The target is an ArsR family transcriptional regulator from Lactobacillaceae.

Target sequence: MTEDLNPRFFQLTRALNHPIRIQILNYLMNHGESNVTTLVQQVNVTQPAVSRHLRLLLDANLVSDRQAGKEKLYQLADTHVIEILALMNQHITEL

Starting binder sequence: MEEMLSGERRRRFVELFLRIAEFLASLLSRIISKILAAALQSTSSEKRRRLIKKVRQIARGFIEIQIDGAEEMLEDMEEEEQ

Predicted structure:
Amino acid sequence: MTEDLNPRFFQLTRALNHPIRIQILNYLMNHGESNVTTLVQQVNVTQPAVSRHLRLLLDANLVSDRQAGKEKLYQLADTHVIEILALMNQHITEL
Amino acid sequence: MEEMLSGERRRRFVELFLRIAEFLASLLSRIISKILAAALQSTSSEKRRRLIKKVRQIARGFIEIQIDGAEEMLEDMEEEEQ
Repeated sequence: MTEDLNPRFFQLTRALNHPIRIQILNYLMNHGESNVTTLVQQVNVTQPAVSRHLRLLLDANLVSDRQAGKEKLYQLADTHVIEILALMNQHITEL
Repeated sequence: MEEMLSGERRRRFVELFLRIAEFLASLLSRIISKILAAALQSTSSEKRRRLIKKVRQIARGFIEIQIDGAEEMLEDMEEEEQ
């Protein structure tokens, strides 16, 4: 097997490289599981845009979903995502 | 008046994009530096070439991601203007 760079590295980096996706992740970190309607209200973009961003976050394993009755709830995938967000937020606020 | 509000919102999105990009660049810079240090310390010409090739792969991939991200953000801003 070649020692090429793990493709998930670039997938993760691409998923983090958008302000709306960071806003979604920060909301989930601070408020817990949420459905798409709540996320749309919080990030001020269209629902199709939120759904598109959620798909990208799911594919990168930054969020996960579960079915809760008739609703799908989204949450951060694991505690490593919290650590990444904490470092990013610290960097963004340092000036 | 709409142009003024759109300009301020655009500036805010661009600022956030740039700060996120700076964060990701700082992480990649640390990874690249570690790989280059390993290459400089290696006595194997084959290993050095392999490590430098990996650095090129990382750098090219990151540049593509940043360009794609900027285009994606422009697409989102155009949707909000409609």

Every structure and every effect on binding described here comes from computation, not from measurement.

The first mutant, Ile65→Ala + Gln66→Lys, alters the binder's second helix. Ile65 rests against the target's Phe10, Thr13, Arg14 and Asn17, with a backbone hydrogen bond to Asn17, which Gln66 only grazes. The pair is predicted to impair binding greatly, and no reliable complex emerges. Losing isoleucine's broad nonpolar surface is a plausible cause, though the lysine may contribute.

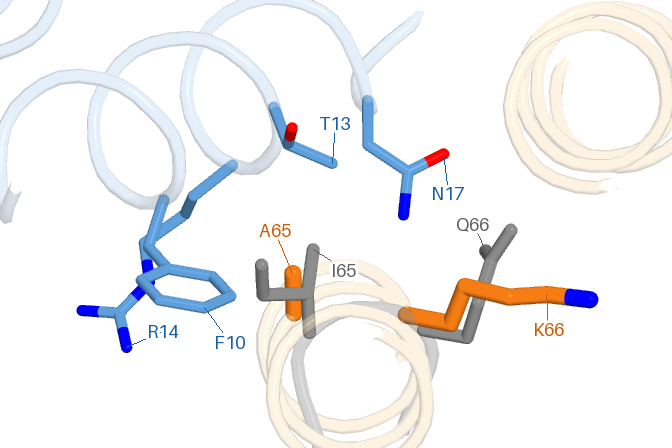
Ile65→Ala + Gln66→Lys near the target's Phe10, Thr13, Arg14 and Asn17, with old side chains gray, new ones orange and target residues blue. These views use one predicted model apiece and draw its polar contacts as dashes; a bond that most other predictions lack is treated as absent in the text.

Leu28→Tyr changes a residue on the first helix that leans on the target's Phe9. This is predicted to improve binding, and the mutant becomes the incumbent. Tyrosine keeps Phe9, reaches Phe10 and Thr13, and hydrogen-bonds to Thr13. A ring with a polar tip may suit this aromatic and polar patch, although neighboring contacts also shift.

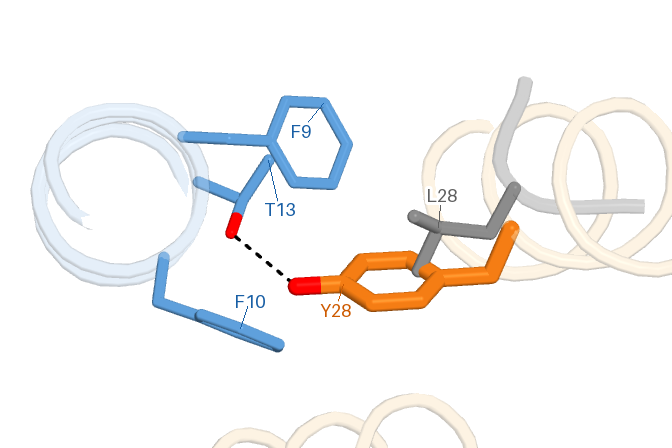
Leu28→Tyr beside the target's Phe9, Phe10 and Thr13.

In Leu16→Tyr + Phe17→Asn + Arg19→Leu, the first two original residues touch the target's Pro19, while Leu16 and Arg19 meet its Ile92. Arg19 also contacts the target's Leu95 and hydrogen-bonds to the Ile92 backbone. The combination is predicted to impair binding and is dropped. Tyr16 trades Ile92 for Ile22, Asn17 stays on Pro19, and Leu19 keeps only Ile92. Leucine's side chain cannot donate the lost hydrogen bond, which may be part of the cost.

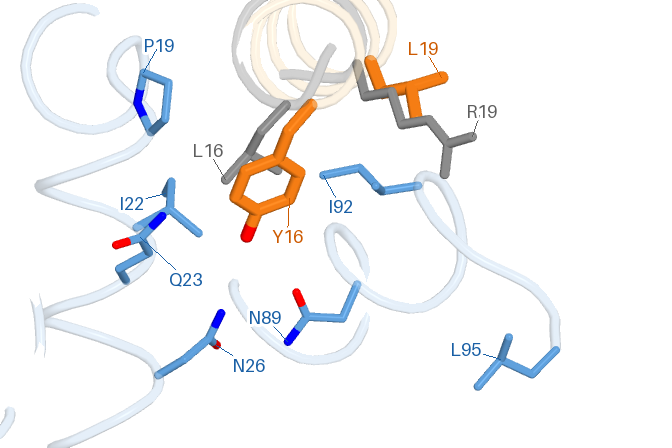
Leu16→Tyr and Arg19→Leu with target residues including Pro19, Ile22, Ile92 and Leu95.

Phe17→Thr + Tyr28→Ala + Met73→Leu replaces two binder residues lying against the target's Pro19, plus the tyrosine spanning its Phe9, Phe10 and Thr13. Predicted binding is about unchanged, so the incumbent stays. Thr17 only brushes Pro19, Ala28 has no stable contact, and Leu73 covers the target's His18 and Pro19. The binder's Phe62 now meets Phe9, perhaps compensating. Tyr28 therefore looks helpful but not indispensable.

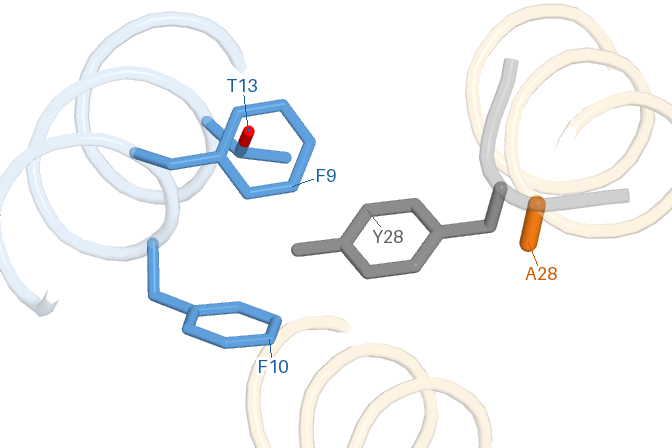
Tyr28→Ala beside the target's Phe9, Phe10 and Thr13.

Ile20→Arg + Glu72→Asp + Asp76→Glu involves both helices. Ile20 sits against the target's Pro19 and Ile22. Both acids contact its His18, with Glu72 forming a salt bridge to Arg21 and Asp76 to Arg52. These replacements are predicted to impair binding severely, leaving no trustworthy pose. Arginine brings charge into a nonpolar spot, and the acids keep their charge but change their reach. Either could be responsible.

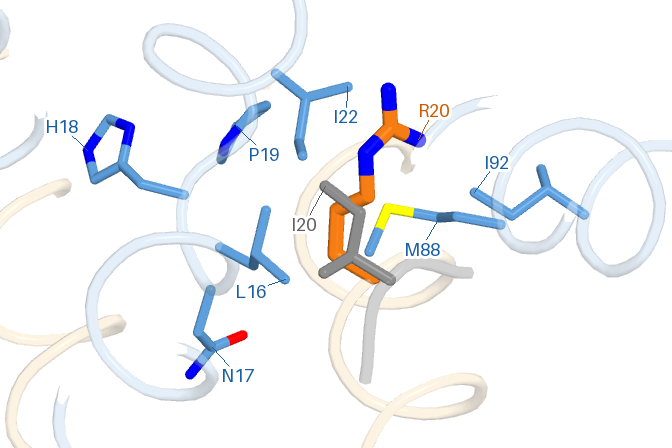
Ile20→Arg among target residues including Pro19, Ile22, Met88 and Ile92.

Phe23→Ser + Asp76→Gly replaces a ring nestled against the target's Leu87, Met88 and His91, and the acid that engages its His18 and Arg52. The mutant is predicted to impair binding and is set aside. Ser23 touches only the target's Ile92, and Gly76 makes no lasting contact. Nonpolar packing and a salt bridge vanish together, and glycine may also loosen the helix.

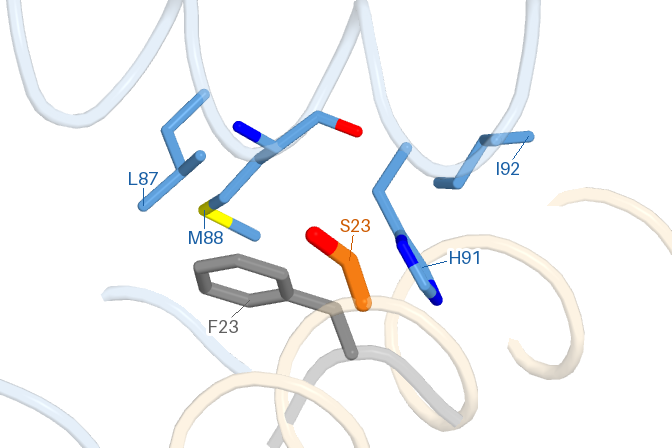
Phe23→Ser near the target's Leu87, Met88, His91 and Ile92.

Next comes Glu22→Asn + Leu24→Tyr + Glu72→Ser. Glu22 skims the target's His91 and Leu95, Leu24 lies on its Thr13 and Asn17, and Glu72 pairs with its Arg21. Together they are predicted to impair binding, and the incumbent holds. Asn22 remains marginal, while Tyr24 adds the target's Leu16 and Met88. Ser72 hydrogen-bonds to the target's His18 but gives up the salt bridge, a loss that may outweigh the extra packing.

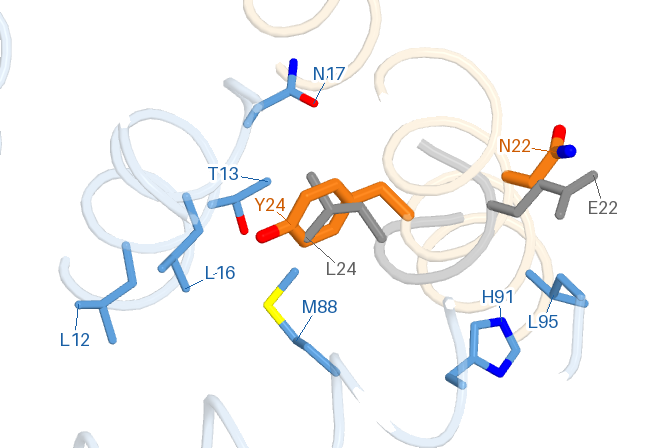
Leu24→Tyr and Glu22→Asn with target residues including Thr13, Asn17, Met88 and His91.

Leu16→Met + Glu22→Gln + Gly69→Ser starts from a leucine touching the target's Pro19 and Ile92, and two residues with only faint contacts, Glu22 to His91 and Leu95, and Gly69 to Asn17. The prediction shows no real change in binding, and none is kept. Met16 trades Ile92 for the target's Ile22 and Gln23, and Gln22 stays peripheral. Ser69 hydrogen-bonds to the Asn17 backbone, but the binder's Ile65 loses its own bond to that residue, so the effects may cancel.

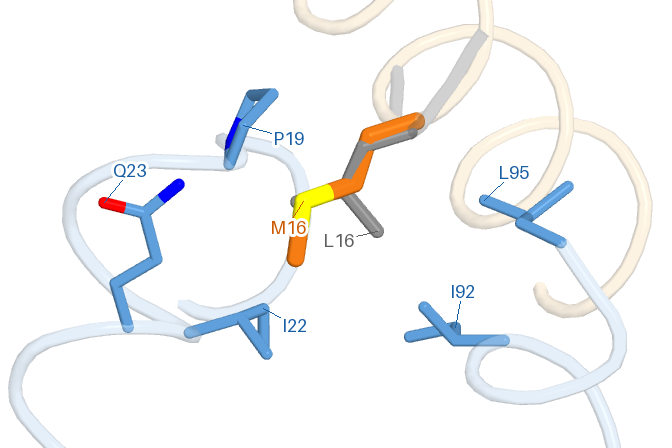
Leu16→Met near the target's Pro19, Ile22, Gln23 and Ile92.

In Ile20→Trp + Gln66→Ser + Asp68→Glu, the isoleucine contacts the target's Pro19 and Ile22, the glutamine hydrogen-bonds to its Asn17, and the aspartate pairs with its Arg14. The set is predicted to impair binding and is discarded. Trp20 leaves Pro19 and reaches the target's Met88, Ser66 loses the hydrogen bond, and Glu68 preserves the salt bridge. Tryptophan may be too bulky here, though its effect is not isolated.

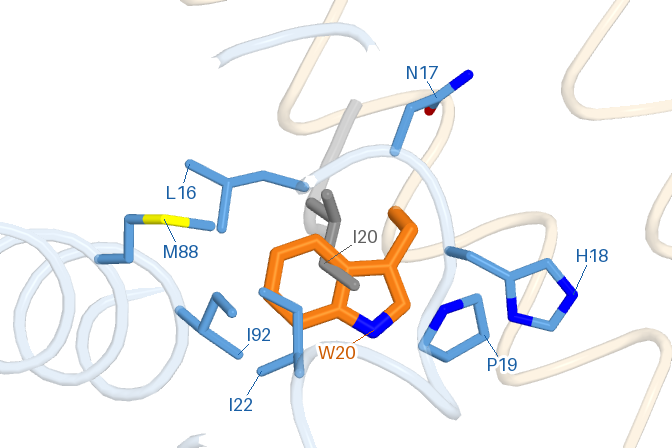
Ile20→Trp among target residues including Pro19, Ile22 and Met88.

Phe23→Asp + Leu24→Glu + Glu80→Asp changes the binder's contacts with the target's Leu87, Met88 and His91 (Phe23), its Thr13 and Asn17 (Leu24) and, faintly, its Asn44 (Glu80). This is predicted to impair binding drastically, and the binder cannot be placed with confidence. Burying adjacent acids where nonpolar side chains sat would strip them of water with little in return, the likeliest explanation.

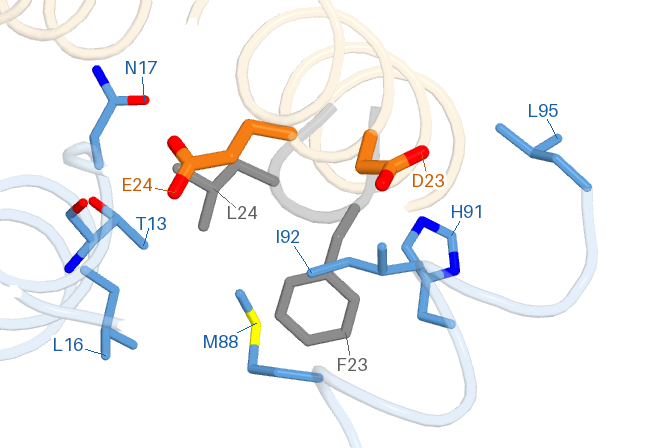
Phe23→Asp and Leu24→Glu with target residues including Thr13, Asn17, Met88 and His91.

Leu16→Asp, made alone, replaces the leucine that meets the target's Pro19 and Ile92. Binding is predicted to stay much the same, and leucine is retained. Aspartate keeps Pro19 and lets go of Ile92. Tolerance of a charge suggests that this position lies at the rim of the interface, within reach of water.

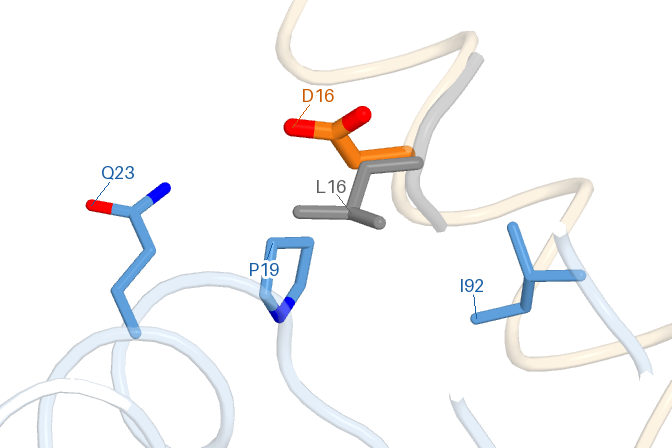
Leu16→Asp near the target's Pro19, Gln23 and Ile92.

Glu22→Val + Phe23→Tyr + Glu72→Lys alters a glancing contact with the target's His91 and Leu95, the ring against its Leu87, Met88 and His91, and the acid paired with its Arg21. The mutant is predicted to impair binding and goes no further. Val22 remains marginal, Tyr23 loses Leu87 and the backbone hydrogen bond to His91, and Lys72 merely grazes the target's His18. Reversing the charge that faced Arg21 is a likely cost, and the added hydroxyl may be another.

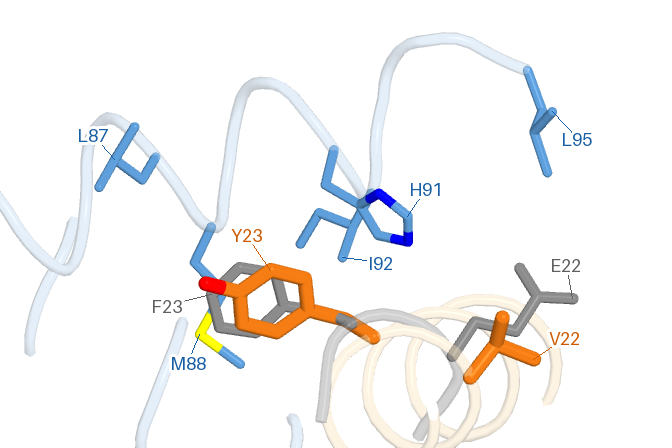
Phe23→Tyr and Glu22→Val with target residues including Leu87, Met88 and His91.

In Met4→Leu + Gly61→Lys + Gly69→Ser, Met4 has no regular contact, and the glycines just skim the target's Phe10 and Asn17, respectively. The trio is predicted to improve binding and becomes the incumbent. Leu4 stays clear of the target, Lys61 lies against Phe10, and Ser69 contacts Asn17 and hydrogen-bonds to its backbone. Replacing glycines may also steady the second helix. Ser69 brought no net gain in an earlier combination, so it cannot simply take the credit.

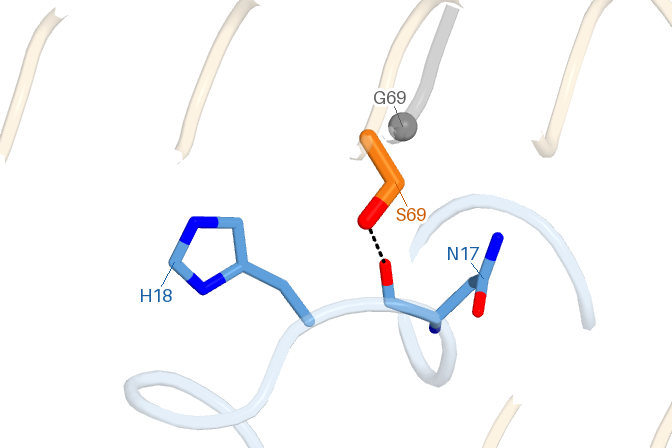
Gly69→Ser beside the target's Asn17 and His18.

Lys61→Ser changes only the binder's new contact with the target's Phe10. Shortening it is predicted to impair binding, so lysine stays. Serine still touches Phe10, and the contacts alone do not explain the difference. Lysine's long carbon chain may cover the ring better, or favor the helix more than serine or glycine does.

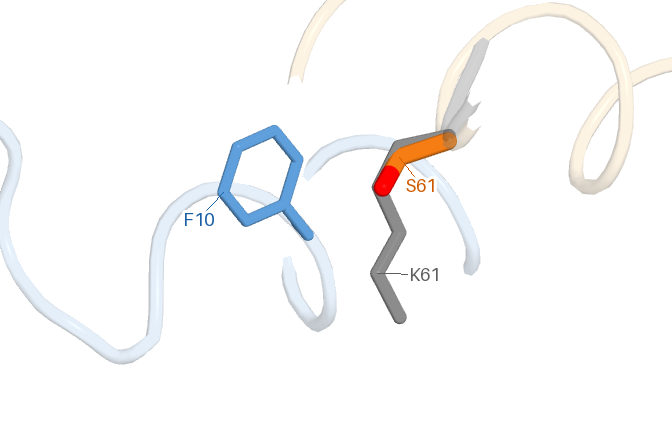
Lys61→Ser beside the target's Phe10.

Phe13→Leu + Asp68→Glu replaces a ring resting on the target's Ile20 and the acid paired with its Arg14. This pair is predicted to improve binding, and both replacements carry forward. Leu13 lightly touches the target's Pro19, Ile20 and Gln23, and Glu68 keeps the salt bridge. No added contact clearly explains the gain, though both new residues generally favor helices more than the old ones.

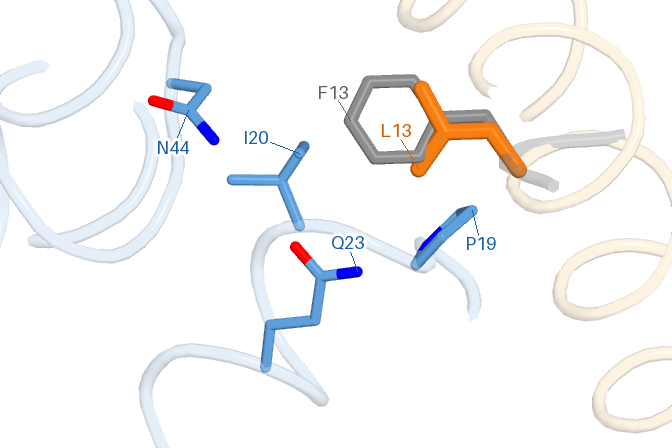
Phe13→Leu near the target's Pro19, Ile20, Gln23 and Asn44.

In Arg19→Lys + Lys47→Arg + Met73→Leu, Arg19 contacts the target's Ile92, Lys47 brushes its Glu3, and Met73 covers its His18 and Pro19. Predicted binding holds roughly level, and the incumbent remains. Lys19 reaches Ile92 and the target's Leu95, Arg47 finds no stable partner, and Leu73 keeps methionine's contacts. These conservative replacements probably preserve the chemistry that matters.

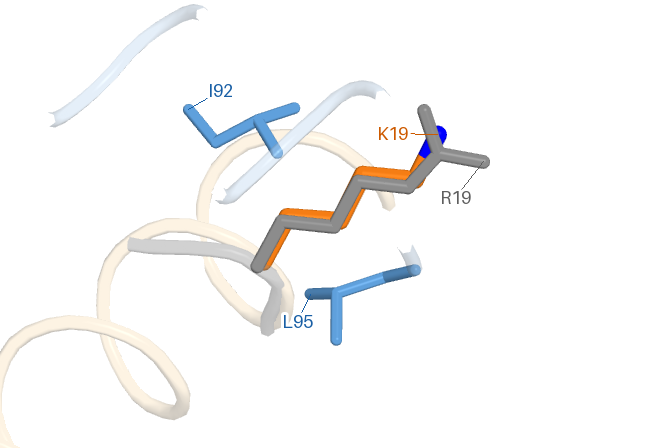
Arg19→Lys near the target's Ile92 and Leu95.

Arg19→Glu + Glu68→Asp changes the binder residues that meet the target's Ile92 and Arg14, respectively. They are predicted to impair binding, and neither is adopted. Both contacts survive, so the reason is unclear. Position 19 may prefer a long, basic side chain, or position 68 the longer acid, but this mutant cannot separate the two.

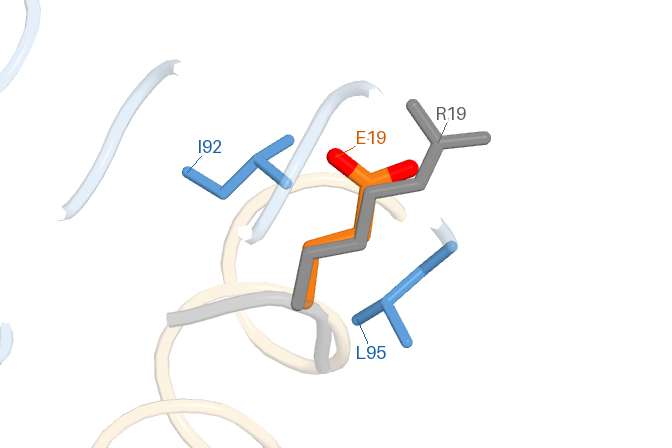
Arg19→Glu near the target's Ile92 and Leu95.

In Lys47→Arg + Glu75→Gln + Glu80→Ala, all on the second helix, Lys47 grazes the target's Glu3, Glu75 forms a salt bridge with its Arg52, and Glu80 skims its Asn44 and Val45. The combination is predicted to improve binding and takes over as incumbent. Arg47 now forms a salt bridge with Glu3, while Gln75 only brushes Arg52 and Ala80 the target's Thr46. The new bridge may help, although Arg47 did not form it earlier. Removing acids might also ease repulsion along this glutamate-rich stretch of the binder.

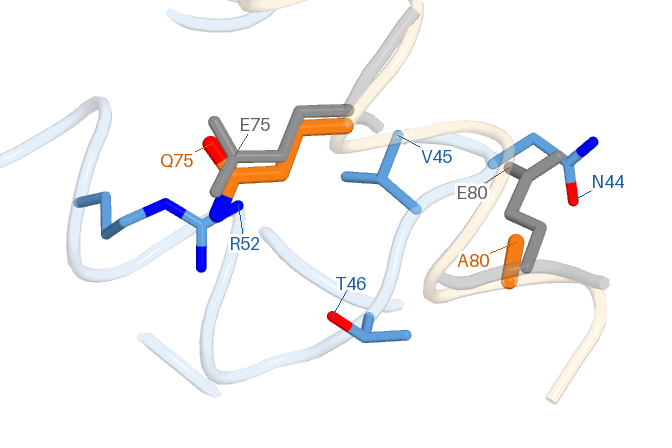
Glu80→Ala and Glu75→Gln near the target's Asn44, Val45, Thr46 and Arg52.

Lys53→Arg replaces a second-helix residue with no consistent target contact. It is predicted to leave binding essentially unchanged and is not kept. Arginine makes no contact either, and keeping the same charge away from the interface probably matters little.

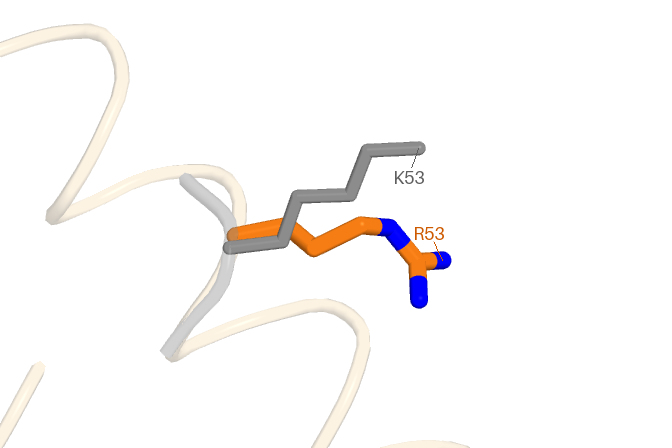
Lys53→Arg, with no target residue close enough to be drawn.

The best design overall carries Met4→Leu + Phe13→Leu + Leu28→Tyr + Lys47→Arg + Gly61→Lys + Asp68→Glu + Gly69→Ser + Glu75→Gln + Glu80→Ala. It is predicted to bind far better than the starting design, with a confidently modelled interface.

Final binder sequence: MEELLSGERRRRLVELFLRIAEFLASLYSRIISKILAAALQSTSSERRRRLIKKVRQIARKFIEIQIESAEEMLQDMEEAEQ

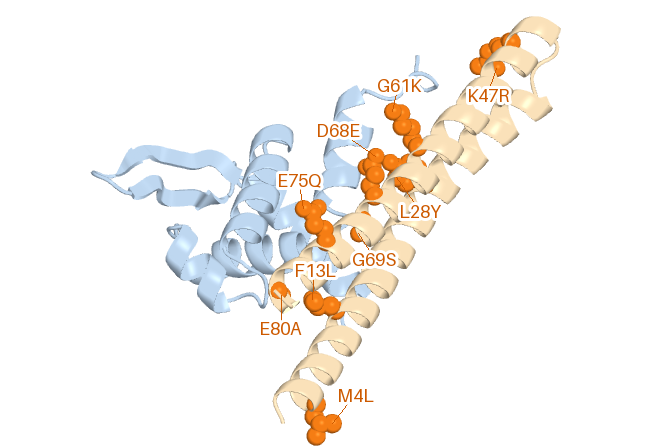
The final complex, with the target pale blue, the binder pale orange and side chains that differ from the start as orange spheres.

The predictions favor a binder with a nonpolar core of contacts: Ile20 against the target's Pro19 and Ile22, Phe23 against its Leu87, Met88 and His91, Leu24 against its Thr13 and Asn17, and Ile65 against its Arg14 and Asn17. Around the target's Phe9 and Phe10, they favor the binder's Tyr28, though it can be spared in some company, and lysine over serine at position 61.

They also favor acids facing the target's arginines, with the binder's Glu68 at Arg14, Glu72 at Arg21, and Asp76 and Glu79 at Arg52. The binder's Ser69 and Arg47 add polar links to the target's Asn17 and Glu3, with less certain benefit. Binder position 19 fares best as arginine or lysine, while positions 16, 53 and 73 allow some variation.

The changes to avoid are charges at binder positions 20, 23 and 24, large changes in side-chain size there or at 65, and altering the acids at 72 and 76. Most of these were tried only in combination, so the predictions support the overall pattern more firmly than any single rule.